# Reshaping a minibinder against thiamine diphosphokinase

A glutamate on a helix, with leucines close by, marks this site on thiamine diphosphokinase from Eubacteriales. Strands and an aspartate-bearing loop border it, and a 90-residue minibinder was modelled across them. Nothing was measured in a laboratory: the structures were computed, and each outcome reflects how a prediction model rated the interface.

Target sequence: MSGLKVLIVTGGEISLPFIKEYLTGRDFDKIIAVDKGLEAVQALSLKPDYIIGDFDSVSKEVISYYKTLEGVQVVEYDPMKDATDTELAILAAMELEPEEIVILGATGTRADHMMSNVSLLYLPLRENIRTSLVDKHNKIYIINRDTVIYRNKLHGPYVSLLPFTEIVEGVTLKGFLYPLEDKTLTMGSSLCISNEVTEEKAEILIGAGILLVIEARD

Starting binder: GFEDFRELIEYLAKEGYSDEFLLKLALRYARRKADRISNEEISELLKAVFSNNEGVYLVMKGLLRRLVEQGRSKKEILEKLEEFFRKIKR

This is the structural model for those sequences.
Amino acid sequence: MSGLKVLIVTGGEISLPFIKEYLTGRDFDKIIAVDKGLEAVQALSLKPDYIIGDFDSVSKEVISYYKTLEGVQVVEYDPMKDATDTELAILAAMELEPEEIVILGATGTRADHMMSNVSLLYLPLRENIRTSLVDKHNKIYIINRDTVIYRNKLHGPYVSLLPFTEIVEGVTLKGFLYPLEDKTLTMGSSLCISNEVTEEKAEILIGAGILLVIEARD
Amino acid sequence: GFEDFRELIEYLAKEGYSDEFLLKLALRYARRKADRISNEEISELLKAVFSNNEGVYLVMKGLLRRLVEQGRSKKEILEKLEEFFRKIKR
Repeated sequence: MSGLKVLIVTGGEISLPFIKEYLTGRDFDKIIAVDKGLEAVQALSLKPDYIIGDFDSVSKEVISYYKTLEGVQVVEYDPMKDATDTELAILAAMELEPEEIVILGATGTRADHMMSNVSLLYLPLRENIRTSLVDKHNKIYIINRDTVIYRNKLHGPYVSLLPFTEIVEGVTLKGFLYPLEDKTLTMGSSLCISNEVTEEKAEILIGAGILLVIEARD
Repeated sequence: GFEDFRELIEYLAKEGYSDEFLLKLALRYARRKADRISNEEISELLKAVFSNNEGVYLVMKGLLRRLVEQGRSKKEILEKLEEFFRKIKR
């Protein structure tokens, strides 16, 4: 498994015990800290490769410390309206041509920030870069192609599928508690909420459109 | 041509000229070329300008990609790149 993996830690809600556990046994080649997410990176004694943001809510002492570290690139700028700091971090990560991007700190507390970050998953999807938002309870990603999910690698026992586009055609679920064959899902459907994987692996087939996938736990 | 200019930018970067000065030169060149300079060539100029600032390069290149995907004109792309750079603290 030789593809480059990028971790982004952004400034939303973060559970430090969760992140510590999550990173155990997971290797990332590059770490990008965004805004207040730098506080979590610092608390976990991680060395970021890039630090991006306006840092209005981060102490100057912390920023100054990281500016002294060899191998740390700090991109600090005045606030701007044209793009969020998380959006800029995703774009920068994509330029590293990674196989995978994992984003922590993108799902709380404000729903508008979370919904914006879910929408941003479209950017790496267009480049076929596997990208997920992860928190204590959720792993959130979008797919536009046939995908295999392995039971022993699930983030939680519930797998929910929602249309990300108005229409998603040819949805087939194999290896799930509630299977589907060649189904069309439309915006507003709750048909595929809280499904479960029952086999060693499960398959999600898509003819057209984009599905939002959430692997969840209480 | 383009290669000679890119090499000039790289040389000036090694001589210690500021990112601000180098970007102004690169954008002036790009503006004069208008639609005759490709987005790949703009990307190569950004790499040359920010050869000592990989983080800034990655963000600027990412922004270029975003603006191109949005269908922005070459003029607007160059304006937005310059505008963002002015916000970067050095």

At the start, the binder's fourth helix laid Leu58 against the target's Tyr50, Ala92, Glu95 and Leu96, while its Lys61 and Arg65 formed salt bridges with Glu95. Its fifth helix and tail followed the target from Glu76 to Asp82. Each candidate carried one or more replacements in the binder and was compared with the incumbent, the best design so far.

## K89H

K89H was predicted to be tolerated, leaving the incumbent in place. In the binder's tail, Lys89 had formed a salt bridge with the target's Asp78. Histidine instead hydrogen-bonded to Glu76 and Asp78 and kept the backbone pairing with Glu76, which may have compensated.

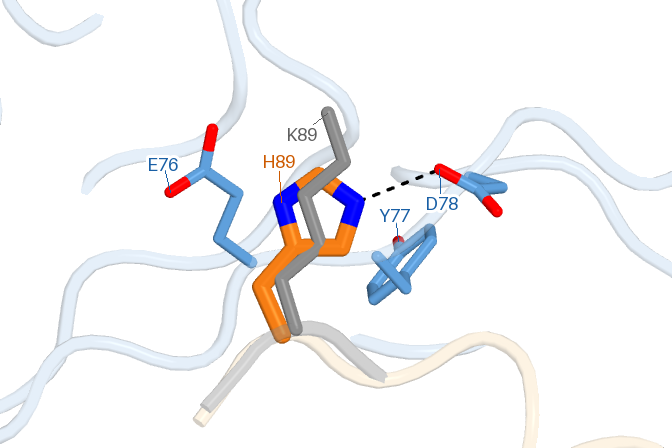
K89H beside the target's Glu76, Tyr77 and Asp78, with the old side chain gray, the new one orange and target residues blue. These views use one predicted model apiece and draw its polar contacts as dashes; the text counts only contacts that most of the models share.

## E69Y

The model predicted E69Y to be advantageous, and this candidate became the incumbent. Glu69, on the fourth helix, had sat near the target's similarly charged Glu127. Tyrosine hydrogen-bonded to that glutamate and packed against the target's Arg126. The gain plausibly came from exchanging repulsion for a hydrogen-bond donor whose ring can lie along an arginine.

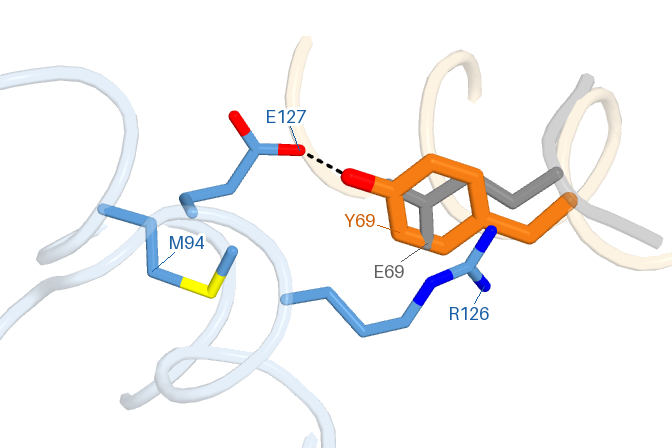
E69Y with the target's Met94, Arg126 and Glu127.

## E79N

E79N was predicted to be tolerated and was not kept. Neither side chain at this fifth-helix position made lasting contact with the target.

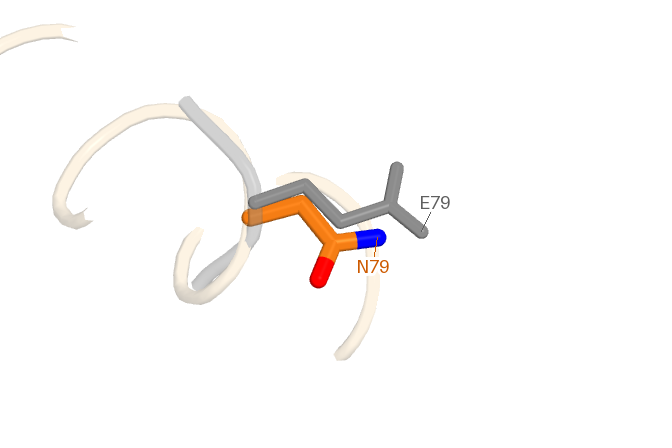
E79N, with no target residue near enough to draw.

## L58Y/Y69I

Together, L58Y and Y69I were predicted to be severely damaging, so the incumbent stood. Tyr58 touched the same target residues as leucine had, but the binder's Glu54 stopped packing against the target's Tyr50. Ile69 still leaned on the target's Arg126 but could not hydrogen-bond to Glu127. Crowding by the larger ring at 58, the missing hydroxyl at 69, or both could have been responsible.

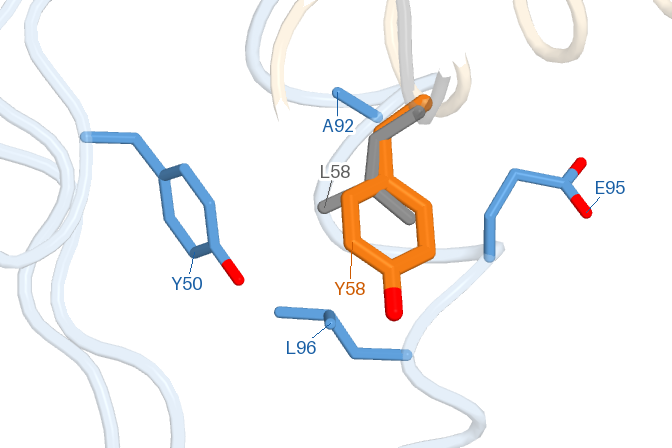
L58Y among the target's Tyr50, Ala92, Glu95 and Leu96.

## R28E/R66N

R28E/R66N was predicted to be advantageous and took over as incumbent. Position 28, on the second helix, had no stable target contact before or after. On the fourth helix, Arg66 had formed a salt bridge with the target's Glu87 and a hydrogen bond to the Asp82 backbone. Asparagine gave up both, stayed against Leu91 and hydrogen-bonded to Arg126. The binder's Tyr69 also gained a hydrogen bond to the target's Tyr122.

A neutral amide may suit a spot between an acid and a base, although neither replacement was tested alone.

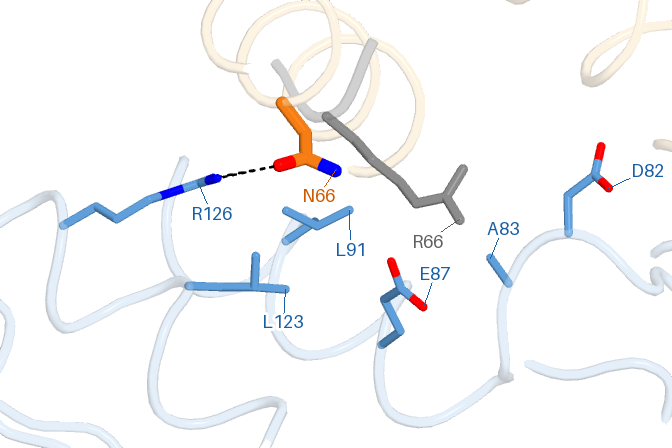
R66N with nearby target residues, including Asp82, Glu87, Leu91 and Arg126.

## A48G/V68A

Another new incumbent came from A48G/V68A, which was predicted to be advantageous. Neither position, on the third and fourth helices respectively, held a target contact in either form. Elsewhere, the binder's Arg65 gained packing on the target's Glu95 and its Lys87 on Asp78, while its Leu63 left Leu88. Smaller side chains may have let the helices settle differently, but the contacts offered no clear explanation.

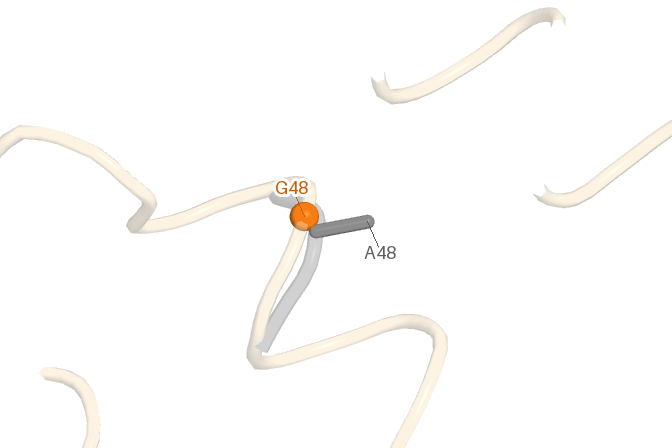
A48G, with no target residue close enough to appear.

## E7K

Reversing a charge with E7K was predicted to be tolerated, and the incumbent remained. This first-helix position engaged the target as neither glutamate nor lysine.

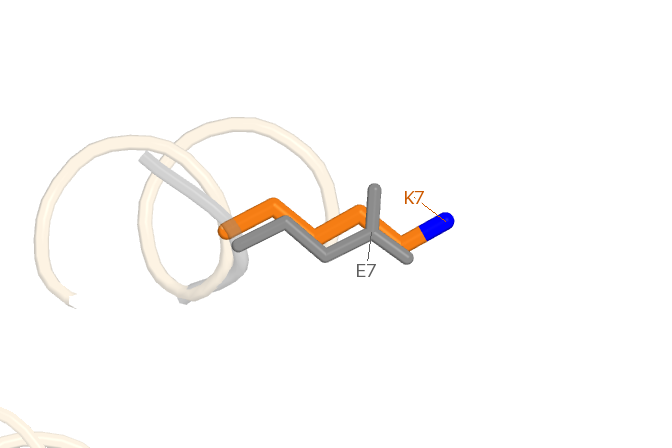
E7K, with no target residue within drawing range.

## I88Y/K89N

The tail replacements I88Y/K89N were predicted to be tolerated and were not carried forward. Ile88 had only grazed the target's Glu76 and Tyr77, whereas tyrosine packed on Val75. Asn89 lost the salt bridge to the target's Asp78, but also shed an unfavorable approach to Lys60. The binder's Phe84 lost touch with the target's Leu88.

As with histidine at 89, the backbone pairing with Glu76 survived, suggesting that the main chain mattered more here than the charge.

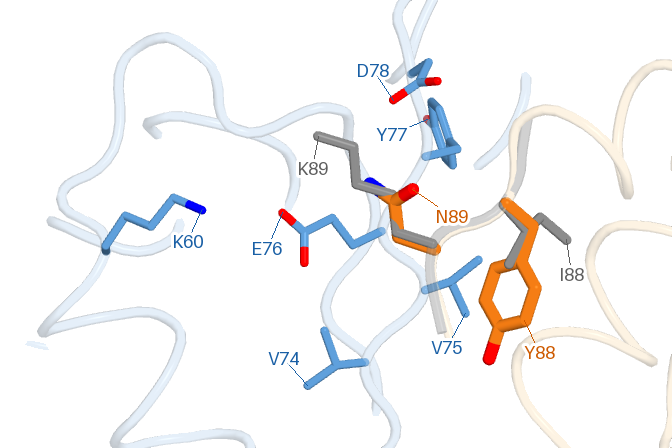
I88Y and K89N beside the target's Lys60 and the stretch from Val74 to Asp78.

## N53Q/Q70E

With N53Q/Q70E, predicted to be tolerated, the incumbent was unchanged. In the loop before the fourth helix, either amide at 53 merely brushed the target's Gln73. Position 70, on that helix, found no steady partner before or after.

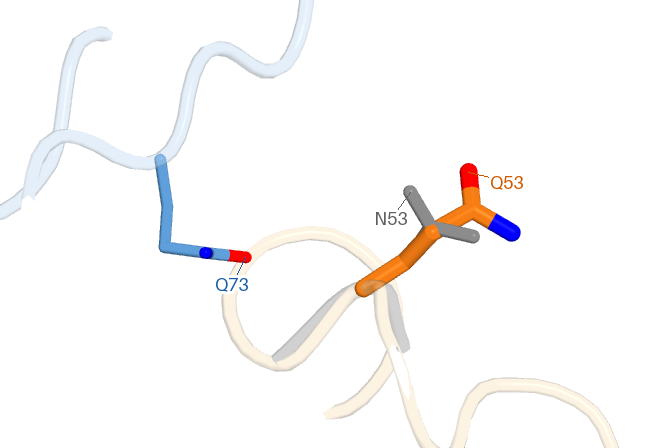
N53Q near the target's Gln73.

## G62A

G62A alone was predicted to be severely damaging and was discarded. Gly62, midway along the fourth helix, had lightly touched the target's Leu91 and Glu95. Alanine packed against Leu91 and Ala92, while the binder's Val59 lost the target's Leu88 and picked up Ile52.

Glycine lets helices approach closely, so the added methyl probably acted as a wedge. New contacts can accompany a poorer fit.

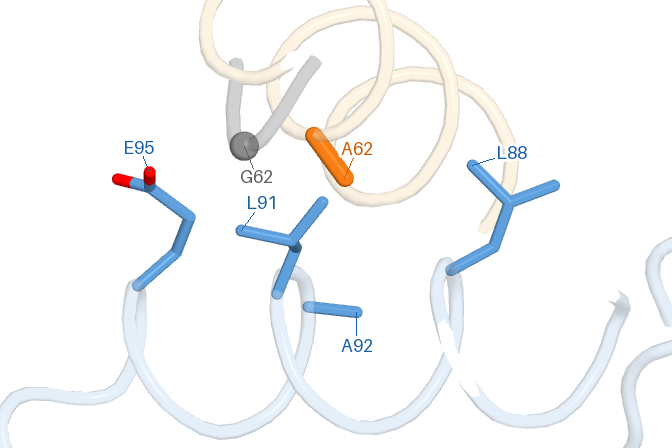
G62A facing the target's Leu88, Leu91, Ala92 and Glu95.

## N53Q

On its own, N53Q was predicted to be tolerated and did not displace the incumbent. The longer side chain still only skimmed the target's Gln73.

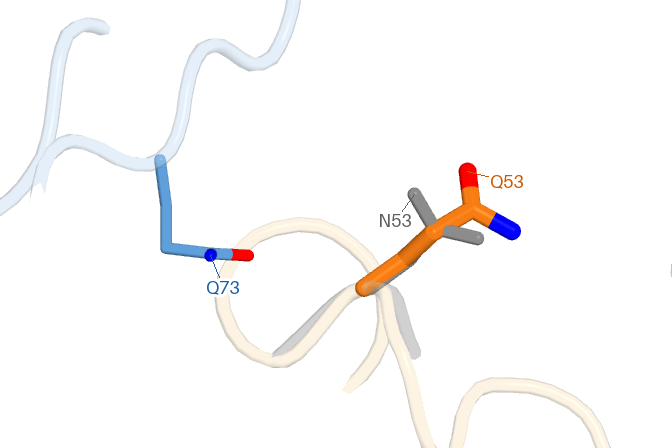
N53Q alongside the target's Gln73.

## L63V

The prediction for L63V was that it would be tolerated, and the incumbent kept its leucine. That fourth-helix residue had grazed the target's Leu91, and valine grazed both Leu88 and Leu91. Such marginal contact apparently made size unimportant between these two.

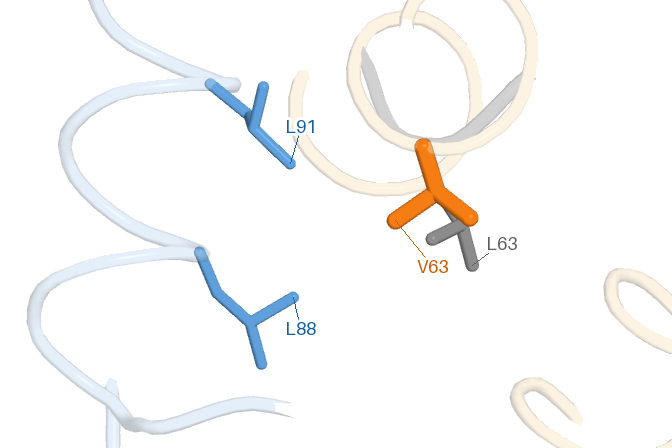
L63V near the target's Leu88 and Leu91.

## N53Q/K74I

N53Q/K74I was predicted to be tolerated and was set aside. Position 53 stayed at the fringe of the target's Gln73, and position 74, on the fifth helix, had no lasting contact either way. The binder's Phe84 slipped off the target's Leu88 without evident cost.

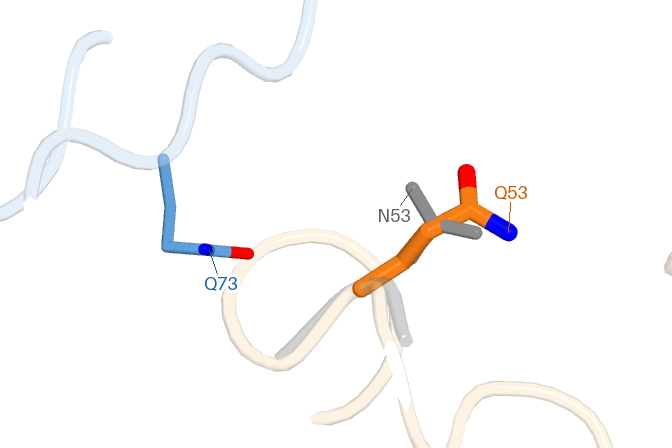
N53Q and the target's Gln73.

## N66D/K87P

The pair N66D/K87P was predicted to be damaging, and the incumbent held. Asp66 turned the hydrogen bond with the target's Arg126 into a salt bridge, but brought negative charge near Glu87. At the end of the fifth helix, Pro87 lost lysine's backbone hydrogen bond with the target's Asp78 and its packing on Met80.

Proline has no backbone amide hydrogen to donate and restricts the chain's shape. Either that or the repulsion at 66 could have outweighed the new salt bridge.

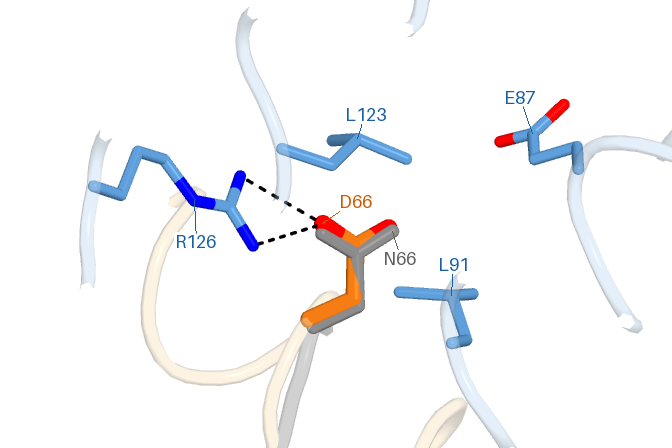
N66D among the target's Glu87, Leu91, Leu123 and Arg126.

## S51V/L63V

Combining S51V with L63V was predicted to be tolerated, and neither was adopted. Loop position 51 had no settled target contact in either form, and Val63 again lightly touched the target's Leu88 and Leu91. The binder's Lys87 stopped packing on the target's Asp78, with little apparent consequence.

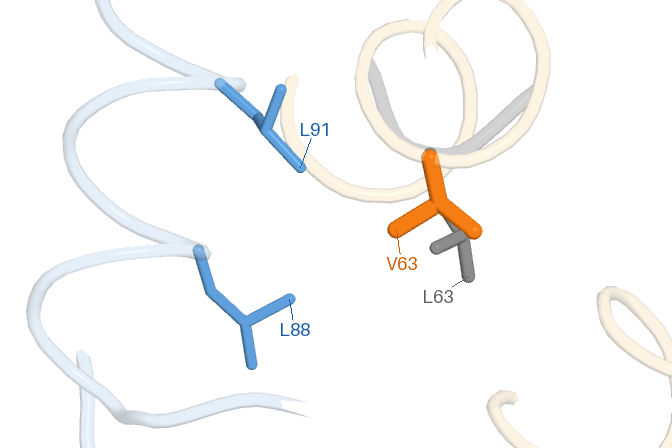
L63V beside the target's Leu88 and Leu91.

## N52F

N52F was predicted to be tolerated, so the incumbent stayed. Asn52, in the same binder loop, had brushed the target's Gln73, and phenylalanine found no stable surface to rest on.

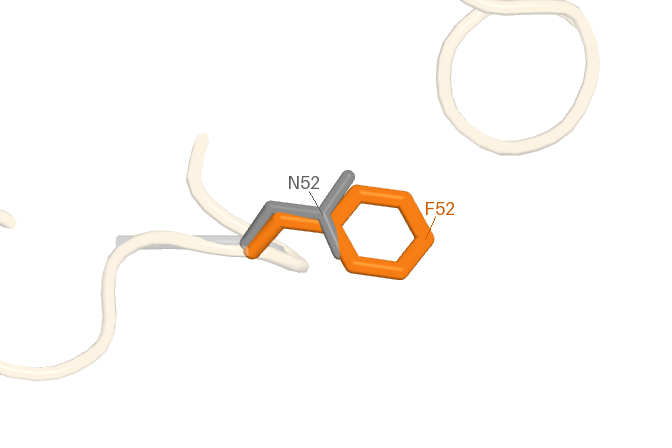
N52F, with no target residue near enough to show.

## A13S/G62A

The model predicted A13S/G62A to be damaging, and it was dropped. Position 13, on the first helix, had no sustained target contact with either side chain. Ala62 pressed on the target's Leu91, and the binder lost packing from Val56 to Val75 and from Val59 to Leu88, along with Tyr69's hydrogen bond to Tyr122. Since G62A had also done harm alone, it was the likelier cause.

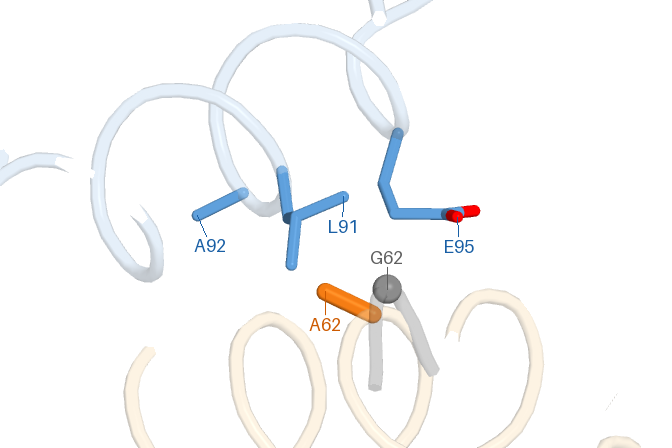
G62A with the target's Leu91, Ala92 and Glu95.

## G55S/R65Y

G55S/R65Y was predicted to be severely damaging and left the incumbent in place. Near the start of the fourth helix, Ser55 kept glycine's backbone hydrogen bond to the target's Gln73 and added packing on Tyr50 and Gln73. Tyr65 hardly reached the target's Glu95, forfeiting arginine's salt bridges to Glu95 and Glu127. The binder's Val59 and Phe84 also lost packing on the target's Val75 and Leu88, respectively.

Removing a positive charge between acids was a plausible cause, but crowding at 55 could not be excluded.

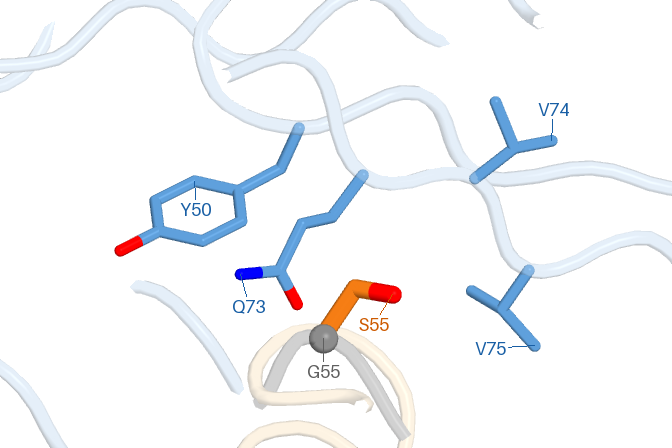
G55S beside the target's Tyr50, Gln73, Val74 and Val75.

## The resulting design

The best design carried R28E, A48G, R66N, V68A and E69Y. It was rated far above the start, and its interface was predicted with confidence.

Final binder: GFEDFRELIEYLAKEGYSDEFLLKLALEYARRKADRISNEEISELLKGVFSNNEGVYLVMKGLLRNLAYQGRSKKEILEKLEEFFRKIKR

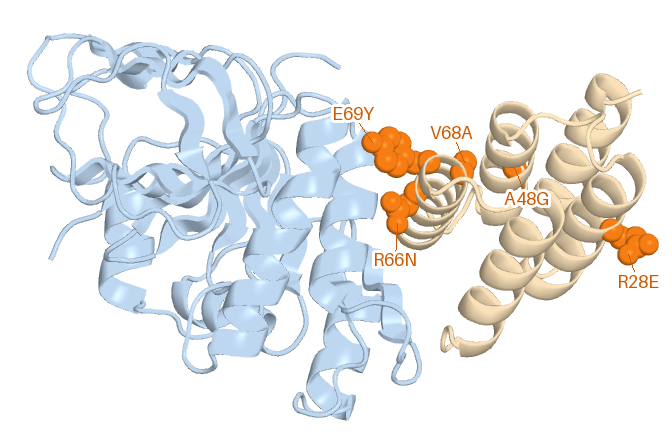
The final complex, with the target pale blue, the binder pale orange and side chains that differ from the start as orange spheres.

## What the predictions favor

The modelled interface rested on a nonpolar core. The binder's Leu58 lay against the target's Tyr50, Ala92 and Leu96, its Val56 and Val59 against Val75, and its Phe84 against Tyr77, Met80 and Leu88. Within that core, the clearest preference was for glycine at binder position 62, where even alanine was unfavorable.

Around it, the predictions favored matching the target's charges: Lys61 and Arg65 facing Glu95 and, for the arginine, Glu127, with Lys80 facing Asp82. Tyrosine outperformed glutamate at 69, ending up against the target's Arg126 and Tyr122. Neutral asparagine appeared to suit position 66, though the evidence came from paired replacements, as it did for Glu28, Gly48 and Ala68.

At the edges, binder positions 54 and 55 made backbone hydrogen bonds to the target's Gln73, and positions 87 and 89 paired with the backbone of Asp78 and Glu76. The side chain at 89 could vary, as could those at 51 to 53 and 63.

Beyond avoiding a side chain at 62, the predictions suggest caution with added bulk at 55 or 58, loss of the positive charge at 65, an acid at 66, isoleucine at 69 and proline at 87. Each of these was tested only alongside another replacement, so its individual cost remained uncertain.